# Antibody mutations at the Cys-Pro loop of a TusA family sulfurtransferase

A cysteine, followed directly by a proline, marked this site on a TusA family sulfurtransferase from Sphingomonadales. Its loop led into a helix bearing leucines and arginines, and another helix carried both acidic and basic side chains.

Target sequence: MPCQAINIDARGLRCPLPALRLARAVRENGPGTYSLAADDPAATLDIPALCAERGWHLTAAGEGVFHVTVPLSPNSPSA

Starting antibody Fv: VH: EVQLVESGGGLIQPGGSLRLSCVVSGFTISSYVMSWIRQAPGKGLEWVSVITRTGSTNYADSVKGRFTISRDSSQNTLYLQMNSLRAEDTAVYYCARLTDGFDAWGQGTLVTVSS VL: DIQMTQSPSPLSASVGDRVTITCQASQDVSDDLNWYQQKPGKAPKLLIHDASYLQAGVPSRFSGSGSGTDFTFTISSLQPEDIATYYCQQIGYLPFTFGGGTKVEIK

The two are predicted to dock like this:
């Protein structure tokens, strides 16, 4: 299996859409690394909040790109 | 048990204002994306507004500038402030929780805008 | 805005029939397509999310398929309690948009 990050292009999308796209990608692809591109300013609040809620690691953020690592063993998610 | 209970609907003249409330139980409102969805009598469903976990909001173009979605986490309640009401705003208004889809809905509250 | 076109509307069928409803999006929405059932006087109920995933407690006679622009909802064997209006909805783009609905009636 390739270990490359899964890229999600959510540029031009308004919140809550970038967070929804990330959550769906994780559901479909499982543990691994994800690169989310999102330029709605509200994403700078919404993406970290989603990651904190789900136990996903926001490993870098800047220039409208969010790098997220989803662990093999999920934390106790709210959902 | 997840419950959503809307209130505040009624008959109002065009140009008037109403505030809808949705009291939720069985989950913490600020942990979920919440939305208002409306249905004109005998018609289909129309999305109205959304508020995210962190309080960011978006609106359908038809209500932008007239309606305001908000919440009070201490009361576990979602609100819709509706100003400058028009006849075309007549509908049953549903409060709904968004996860993978709108997976929990209230019973709806009827707003009628008529002279 | 993304238009969601449902067909047929309305639909009449007999108990036991296979019922198929289609939903076409005016733009590619990937798998971000949900199906709802609404019985008279009630709020909608989510049946299927992400085009094909059944919600917990939903009978297995309900199914969904498709991706992109063309989606299908199927009731494998229509039951009397399935009299309802069915809506598709895309949540891939704002505004979230619903199809016009398909009222399913028993002959």
């Amino acid at each position: 299996m390739p270990c490359q990050a899964i890229n999600i292009d959510a540029r031009g999308l308004r919140c809550p859409l970038p967070a929804l796209r990330l959550a769906r990608a994780v559901r479909e692809n499982g543990p691994g690394t994800y690169s989310l591109a999102a330029d709605d300013p509200a994403a700078t609040l919404d993406i970290p909040a989603l990651c904190a809620e789900r136990g996903w690691h926001l490993t870098a953020a800047g220039e409208g790109v969010f790098h997220v690592t989803v662990p093999l063993s999920p934390n106790s998610p709210s959902a | 048990e997840v419950q959503l209970v809307e209130s505040g609907g009624g008959l109002i003249q065009p140009g008037g204002s109403l505030r809808l409330s949705c009291v939720v139980s069985g989950f913490t409102i600020s942990s979920y994306v919440m939305s208002w969805i409306r249905q004109a009598p005998g018609k289909g469903l129309e999305w109205v507004s959304v508020i995210t976990r962190t309080g960011s909001t978006n609106y359908a173009d038809s209500v932008k500038g007239r309606f305001t979605i908000s919440r009070d986490s201490s009361q576990n309640t979602l609100y819709l402030q509706m100003n400058s009401l028009r006849a075309e705003d007549t509908a049953v208004y549903y409060c709904a929780r968004l996860t993978d889809g709108f997976d929990a809905w209230g019973q709806g509250t009827l707003v009628t805008v008529s002279s | 805005d993304i238009q969601m076109t449902q067909s047929p509307s309305p639909l009449s069928a007999s108990v036991g029939d296979r019922v198929t409803i289609t939903c076409q999006a005016s733009q590619d929405v990937s798998d971000d397509l949900n199906w709802y059932q609404q019985k008279p006087g009630k709020a909608p109920k989510l049946l299927i999310h992400d085009a094909s995933y059944l919600q917990a407690g939903v009978p297995s006679r309900f199914s969904g398929s498709g991706s992109g622009t063309d989606f299908t909802f199927t009731i494998s064997s229509l039951q009397p309690e399935d009299i309802a209006t069915y809506y598709c909805q895309q949540i891939g783009y704002l505004p979230f948009t619903f199809g016009g609905g398909t009222k399913v009636e028993i002959k």

All structures and binding changes came from a computational model that assessed predicted interfaces, and none was measured. Antibody residues are marked HC (heavy chain) or LC (light chain) and numbered sequentially along each chain; unmarked residues belong to the target. Each mutant was built on, and compared with, the best design so far, called the current lead.

## The leucine patch and its charged surroundings

The first mutant carried LC Phe96Ala, removing a CDR-L3 ring that lay against Leu17 and Leu20. Its predicted grip on the target loosened greatly. The model could not place the antibody reliably, suggesting that the ring filled hydrophobic space that a methyl group could not. The starting design remained the current lead.

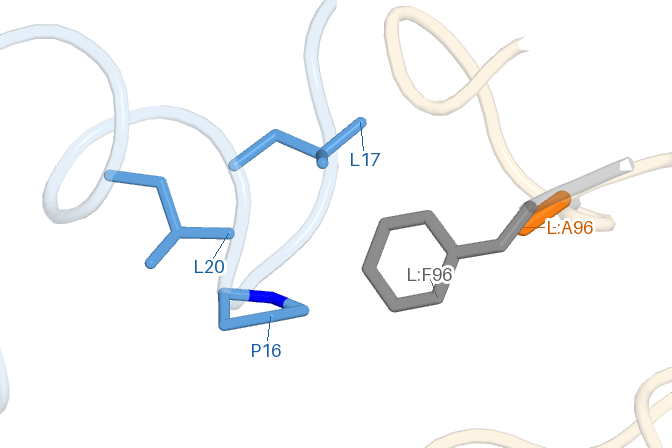
LC Phe96Ala near Pro16, Leu17 and Leu20, with the old side chain gray, the new one orange and target residues blue. The close-ups each come from a single predicted structure, whose polar contacts are dashed; only those that persist from model to model count as bonds in the text.

Next came HC Ser56Asn, HC Thr99Glu and LC Asp32Tyr. The serine had grazed Ala42 and the threonine Leu20, while the aspartate formed salt bridges with Arg21 and Arg24. This mutant was predicted to bind far more avidly and became the current lead. HC Asn56 packed on Ala42 and hydrogen-bonded to Asp46, which also gained bonds from HC Thr52 and HC Thr54. HC Glu99 paired with Arg54, and LC Tyr32 lay against Arg21 and Arg24. The added polar partners plausibly helped, although the mutations' individual shares were unresolved.

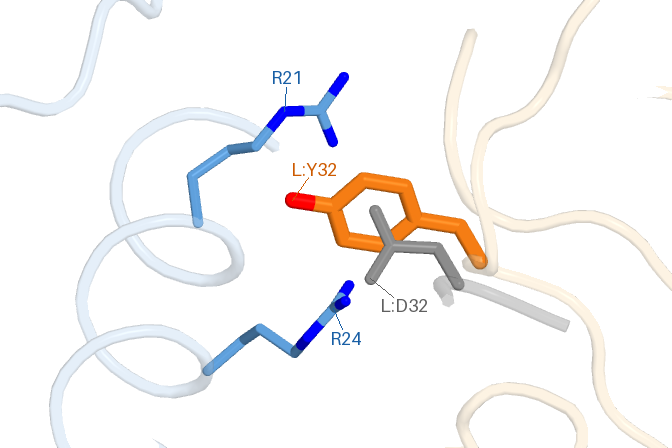
LC Asp32Tyr beside Arg21 and Arg24.

## CDR-H2 and the arginine-rich rim

HC Asn56Ser, LC Tyr32Phe and LC Leu94Gly altered the residues touching, respectively, Ala42 and Asp46, Arg21 and Arg24, and Arg14 and Leu17. The computed consequence for complex formation was a loss. The phenylalanine kept the arginine packing, but the serine lost the Asp46 hydrogen bond and the glycine only brushed Leu17. Either shortened side chain could have been responsible.

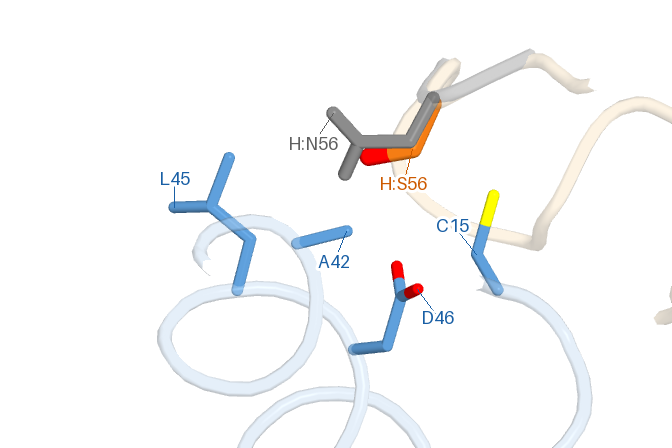
HC Asn56Ser among Cys15, Ala42, Leu45 and Asp46.

Another mutant combined HC Glu99Arg, LC Asp31Lys and LC Tyr32Phe. In the current lead, HC Glu99 paired with Arg54, LC Asp31 paired with Arg24 while lying near Glu28, and LC Tyr32 covered Arg21 and Arg24. The mutant was predicted to be much the weaker binder. Both acids' salt bridges vanished, HC Arg99 sat near Arg54, and LC Lys31 lay on Arg24. Several CDR-H2 hydrogen bonds also disappeared. Positive charge facing arginines was the likeliest cause.

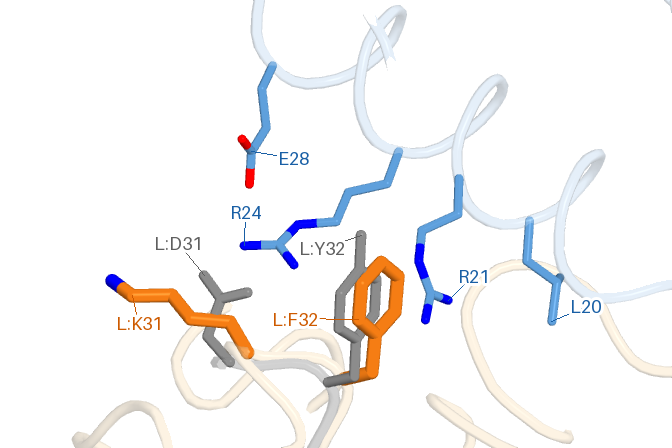
LC Tyr32Phe and LC Asp31Lys with Leu20, Arg21, Arg24 and Glu28.

HC Asn56Leu, HC Asn58Trp and LC His49Trp replaced the Asp46 partner, an asparagine bonded to Arg14 and the Cys15 backbone, and a framework histidine resting on Arg27. The modelled complex formed far less readily. HC Trp58 kept the backbone bond and packed on Arg14, and LC Trp49 met Arg24. However, HC Leu56 scarcely reached the target, and HC Thr52 lost its bond to Asp46. The added bulk may have unseated CDR-H2.

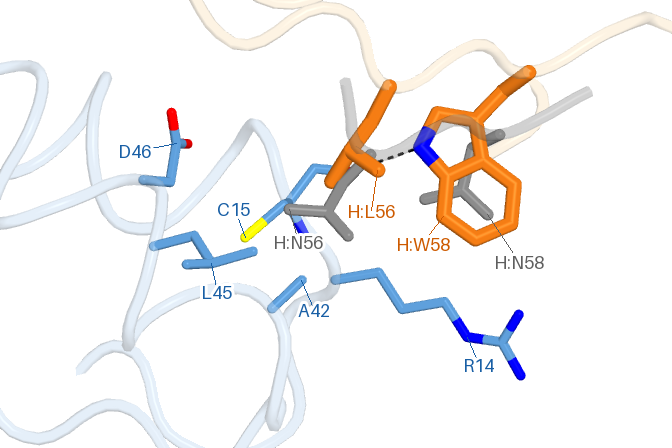
HC Asn56Leu and HC Asn58Trp near Arg14, Cys15, Ala42, Leu45 and Asp46.

HC Asn56Leu was then tested alone, changing only the amide that contacted Ala42 and Asp46. The predicted grip slackened sharply. Leucine still packed on Ala42 but could not donate a hydrogen bond, and HC Arg53 lost contact with Ala49 and Leu50. Because the two side chains are similar in size, the result pointed to the amide's polarity. This mutation alone could also have explained the preceding loss.

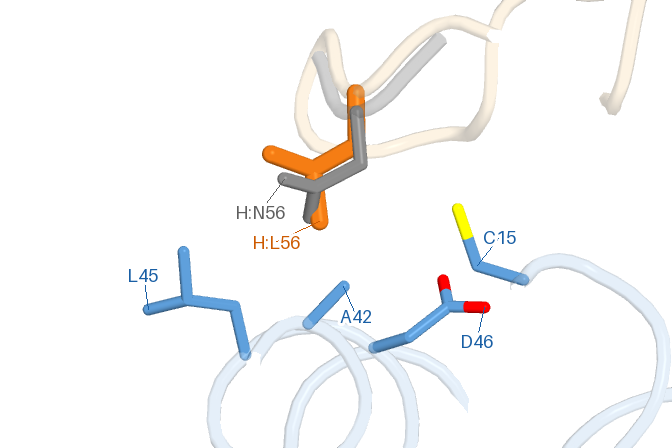
HC Asn56Leu with Cys15, Ala42, Leu45 and Asp46.

## The light-chain loops and their neighbors

LC Gly92Arg, LC Tyr93Phe and LC Leu94Arg remodelled a CDR-L3 stretch that bonded through its backbone to Arg21 and packed on Leu13, Arg14 and Leu17. The antibody was expected to bind far less avidly. No dependable binding geometry emerged, so new contacts could not be assigned. Repulsion was plausible, since both added arginines occupied positions that had faced target arginines.

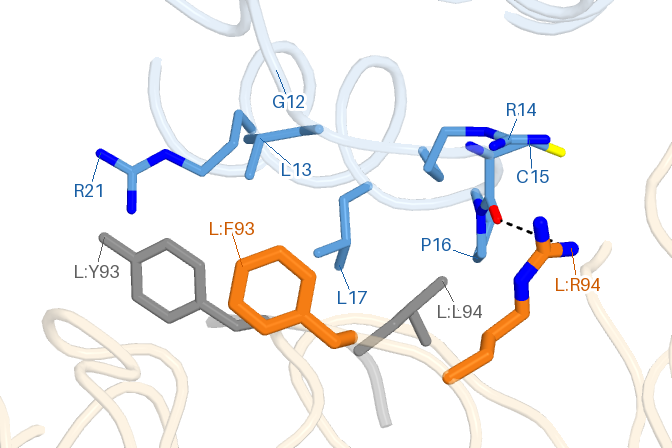
LC Leu94Arg and LC Tyr93Phe beside Gly12 through Leu17 and Arg21.

LC Asp31Trp, made alone, replaced the CDR-L1 acid that paired with Arg24 near the like-charged Glu28. The predicted effect on complex formation was unfavorable. The tryptophan found no lasting contact, and LC Asp50 picked up a salt bridge to Arg24. The aspartate's attraction to Arg24 had apparently outweighed any repulsion from Glu28.

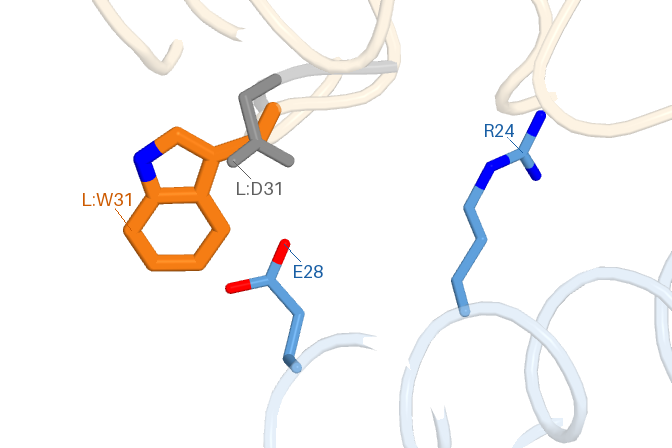
LC Asp31Trp near Arg24 and Glu28.

HC Val33Asn, LC Leu94Phe and LC Phe96Tyr changed nonpolar side chains that together covered Arg14, Pro16 and Leu17. Against the current lead, this mutant was probably a far weaker binder. Its position on the target could not be predicted with confidence. An amide and a hydroxyl may have been costly to bury on this hydrophobic patch, or the added ring may have crowded it.

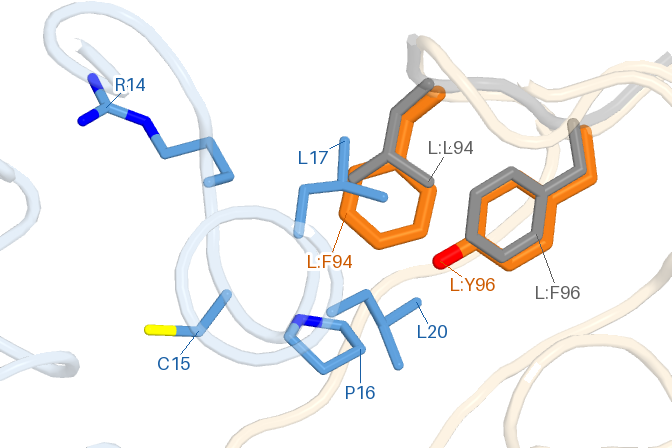
LC Leu94Phe and LC Phe96Tyr with Arg14, Cys15, Pro16, Leu17 and Leu20.

HC Asn56Leu returned alongside LC Tyr32Phe and LC Ile91Val, affecting the Asp46 bond, the packing on Arg21 and Arg24, and a faint contact with Leu17 and Arg21. In the model, the complex formed much less readily. The mutated light-chain positions kept their contacts, whereas HC positions 52, 54 and 56 all lost hydrogen bonds to Asp46. The leucine, already harmful alone, offered a sufficient explanation.

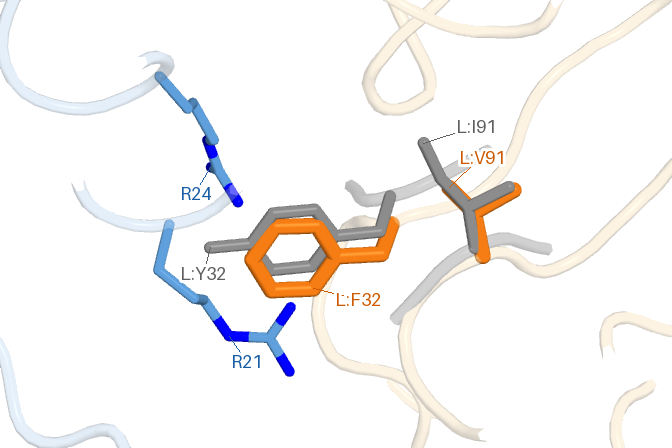
LC Tyr32Phe and LC Ile91Val beside Arg21 and Arg24.

The next mutant comprised HC Tyr32Ser, HC Asn56Ser and LC Tyr32Glu. The heavy-chain tyrosine had no persistent contact, the asparagine bonded to Asp46, and the light-chain tyrosine lay on Arg21 and Arg24. The computed grip loosened. LC Glu32 formed salt bridges with those arginines, but HC Ser56 only skimmed Ala42 and HC Ser32 remained out of contact. The new ion pairs apparently failed to offset the loss of the amide, the rings or both.

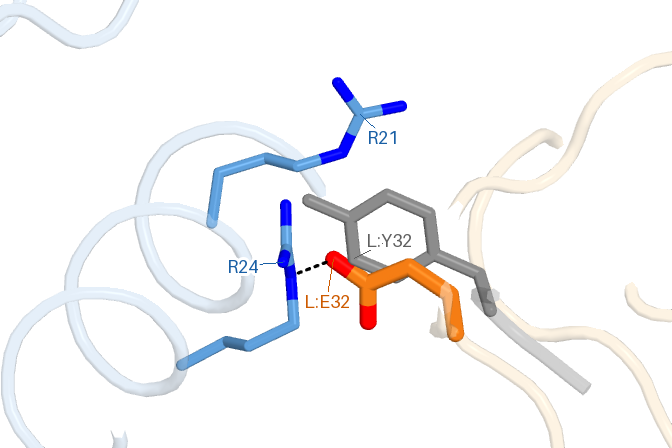
LC Tyr32Glu facing Arg21 and Arg24.

## Around Pro16 and Arg21

HC Val33Ile, LC Gly92Glu and LC Tyr93Gly were introduced together. The valine had packed on Pro16, the glycine backbone had bonded to Arg21, and the tyrosine had touched Leu13. The mutant was predicted to bind more avidly and became the current lead. HC Ile33 reached Leu20 as well as Pro16, and LC Glu92 added a salt bridge to Arg21 while retaining the backbone bond. LC Gly93 gave up Leu13, and LC Asp50 engaged Arg24. Fuller packing and complementary charge may both have contributed, but no mutation was isolated.

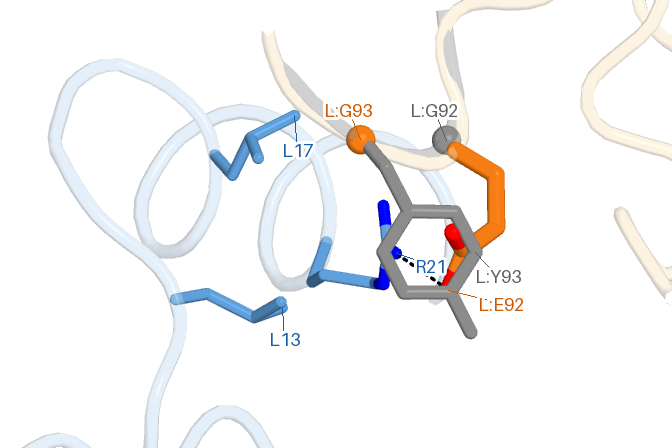
LC Gly92Glu and LC Tyr93Gly near Leu13, Leu17 and Arg21.

On this background, HC Asn56Ser, LC Tyr32Glu and LC Glu92Gly replaced the Asp46 partner, a ring that now also hydrogen-bonded to Arg21, and the acid paired with Arg21. The modelled result for complex formation was a large loss. HC Ser56 packed only on Cys15, LC Gly92 kept just the backbone bond, and LC Asp50 lost its bridge to Arg24. Although LC Glu32 paired with Arg21 and Arg24, it again seemed unable to compensate.

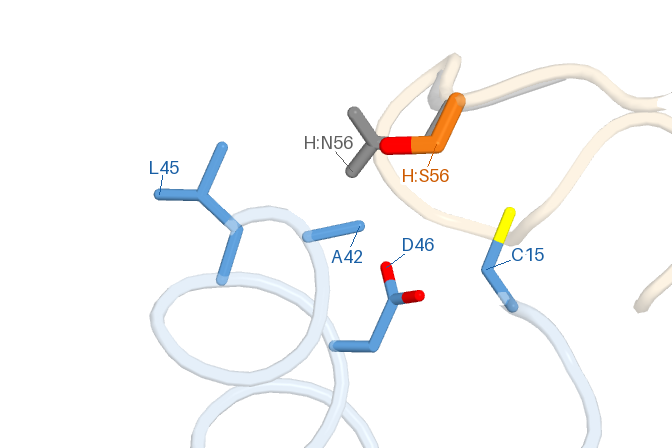
HC Asn56Ser beside Cys15, Ala42, Leu45 and Asp46.

HC Asn56Trp, LC Tyr53Arg and LC Leu94Lys changed residues that had bonded to Asp46, brushed Glu28 and packed on Arg14, respectively. This mutant was expected to be a much poorer binder than the current lead. LC Arg53 gained a salt bridge to Glu28, but HC Trp56 lay on Pro41 and Ala42 without bonding to Asp46, and LC Lys94 no longer packed on Arg14. The peripheral ion pair was probably outweighed by these losses.

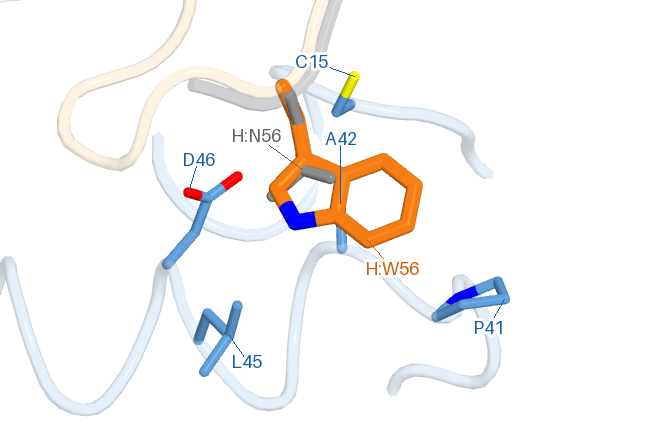
HC Asn56Trp with Cys15, Pro41, Ala42, Leu45 and Asp46.

## The helical faces at Leu20 and Leu45

HC Ile33Phe, HC Thr54Ile and LC Tyr32Trp enlarged three side chains. The isoleucine had covered Pro16 and Leu20, the threonine had touched Leu45 and bonded to Asp46, and the tyrosine had engaged Arg21 and Arg24. The complex was predicted to form far less readily. HC Phe33 additionally reached Ala19, HC Ile54 packed on Leu45 and Asp46, and LC Trp32 reached Leu20, while both hydroxyl hydrogen bonds disappeared. Broader contact may have come at the price of crowding.

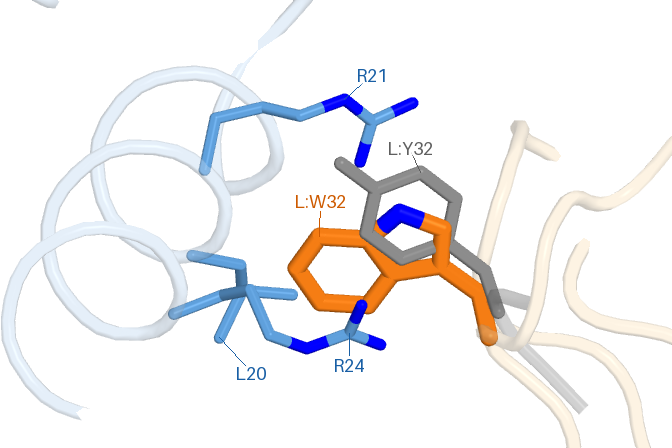
LC Tyr32Trp against Leu20, Arg21 and Arg24.

HC Ser31His, HC Thr54Leu and LC Leu94Asp replaced a serine bonded to Glu53, the threonine at Leu45 and Asp46, and the leucine on Arg14. The modelled grip weakened greatly. HC His31 merely packed on Glu53, HC Leu54 touched Leu45 and Ala49, and LC Asp94 hardly reached Arg14 and formed no salt bridge. Lost hydrogen bonds, bulk at HC position 54 or charge beside the hydrophobic patch could each have contributed.

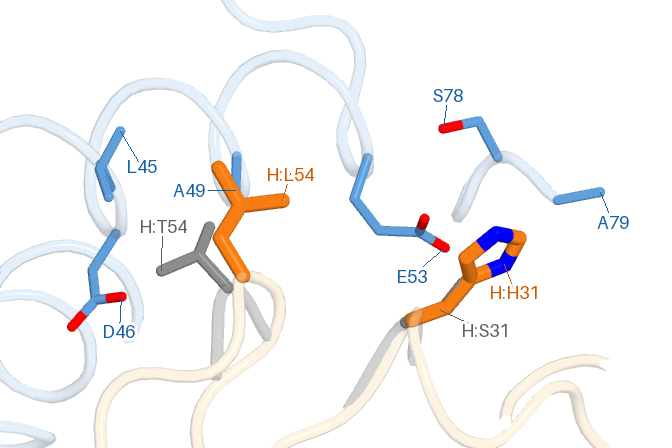
HC Thr54Leu and HC Ser31His with Leu45, Asp46, Ala49, Glu53, Ser78 and Ala79.

HC Thr54Ala, on its own, shortened the side chain that packed on Leu45 and hydrogen-bonded to Asp46. The antibody was predicted to bind more avidly, and the mutation was retained. Alanine packed on Leu45 and Asp46, while HC Asn56 gained a bond to the Ala42 backbone and packed on Asp46. The threonine's hydrogen bond was thus dispensable. A smaller residue probably let CDR-H2 settle more closely, consistent with the predicted losses in mutants carrying isoleucine or leucine here.

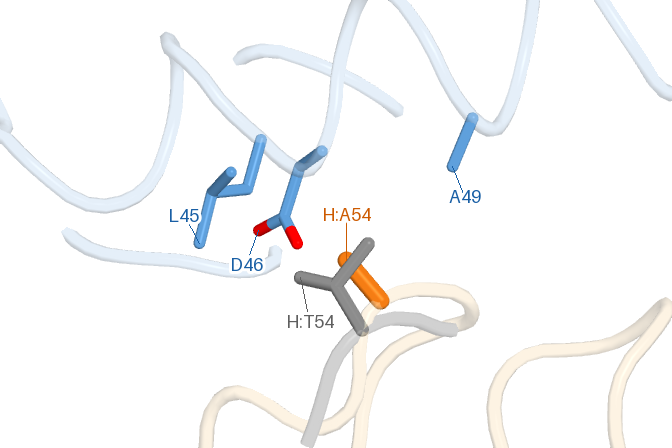
HC Thr54Ala beside Leu45, Asp46 and Ala49.

## What the target asked of a binder

The best design carried HC Val33Ile, Thr54Ala, Ser56Asn and Thr99Glu, with LC Asp32Tyr, Gly92Glu and Tyr93Gly. Its interface was modelled with confidence, and its predicted binding far exceeded that of the starting antibody.

Final sequence: VH: EVQLVESGGGLIQPGGSLRLSCVVSGFTISSYIMSWIRQAPGKGLEWVSVITRAGNTNYADSVKGRFTISRDSSQNTLYLQMNSLRAEDTAVYYCARLEDGFDAWGQGTLVTVSS VL: DIQMTQSPSPLSASVGDRVTITCQASQDVSDYLNWYQQKPGKAPKLLIHDASYLQAGVPSRFSGSGSGTDFTFTISSLQPEDIATYYCQQIEGLPFTFGGGTKVEIK

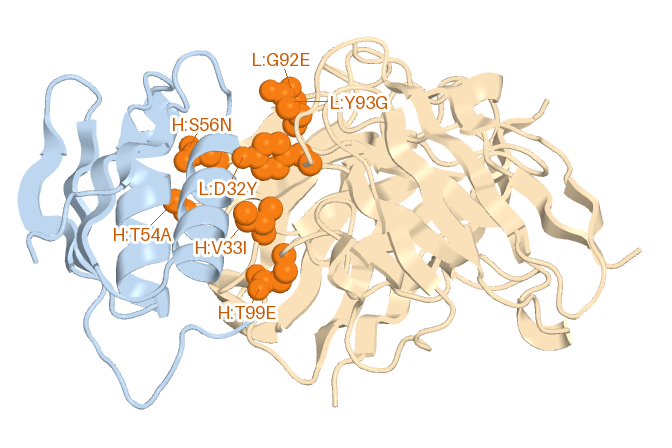
The final complex, with the target pale blue, the antibody pale orange and side chains differing from the start as orange spheres.

The predictions favored a nonpolar center over Pro16, Leu17 and Leu20, supplied by LC Phe96 with HC Ile33, HC Val50, HC Leu98 and LC Leu94. At Asp46 they favored hydrogen-bond donors, above all HC Asn56 alongside HC Thr52, with a small residue at HC position 54. HC Asn58 held the Cys15 backbone and HC Ser31 bonded to Glu53.

Around this center, the preferred designs set acids against arginines: LC Glu92 at Arg21, LC Asp31 at Arg24, LC Asp50 at Arg24 and Arg27, HC Asp100 at Arg27 and HC Glu99 at Arg54. They also kept tyrosine at LC position 32, although it was never varied alone.

Single mutations argued against alanine at LC position 96, leucine at HC position 56 and tryptophan at LC position 31. Less directly, the combined mutants disfavored other replacements of HC Asn56 or LC Leu94, polar groups on the hydrophobic patch, bulk at HC position 54, and added positive charge facing the target's arginines.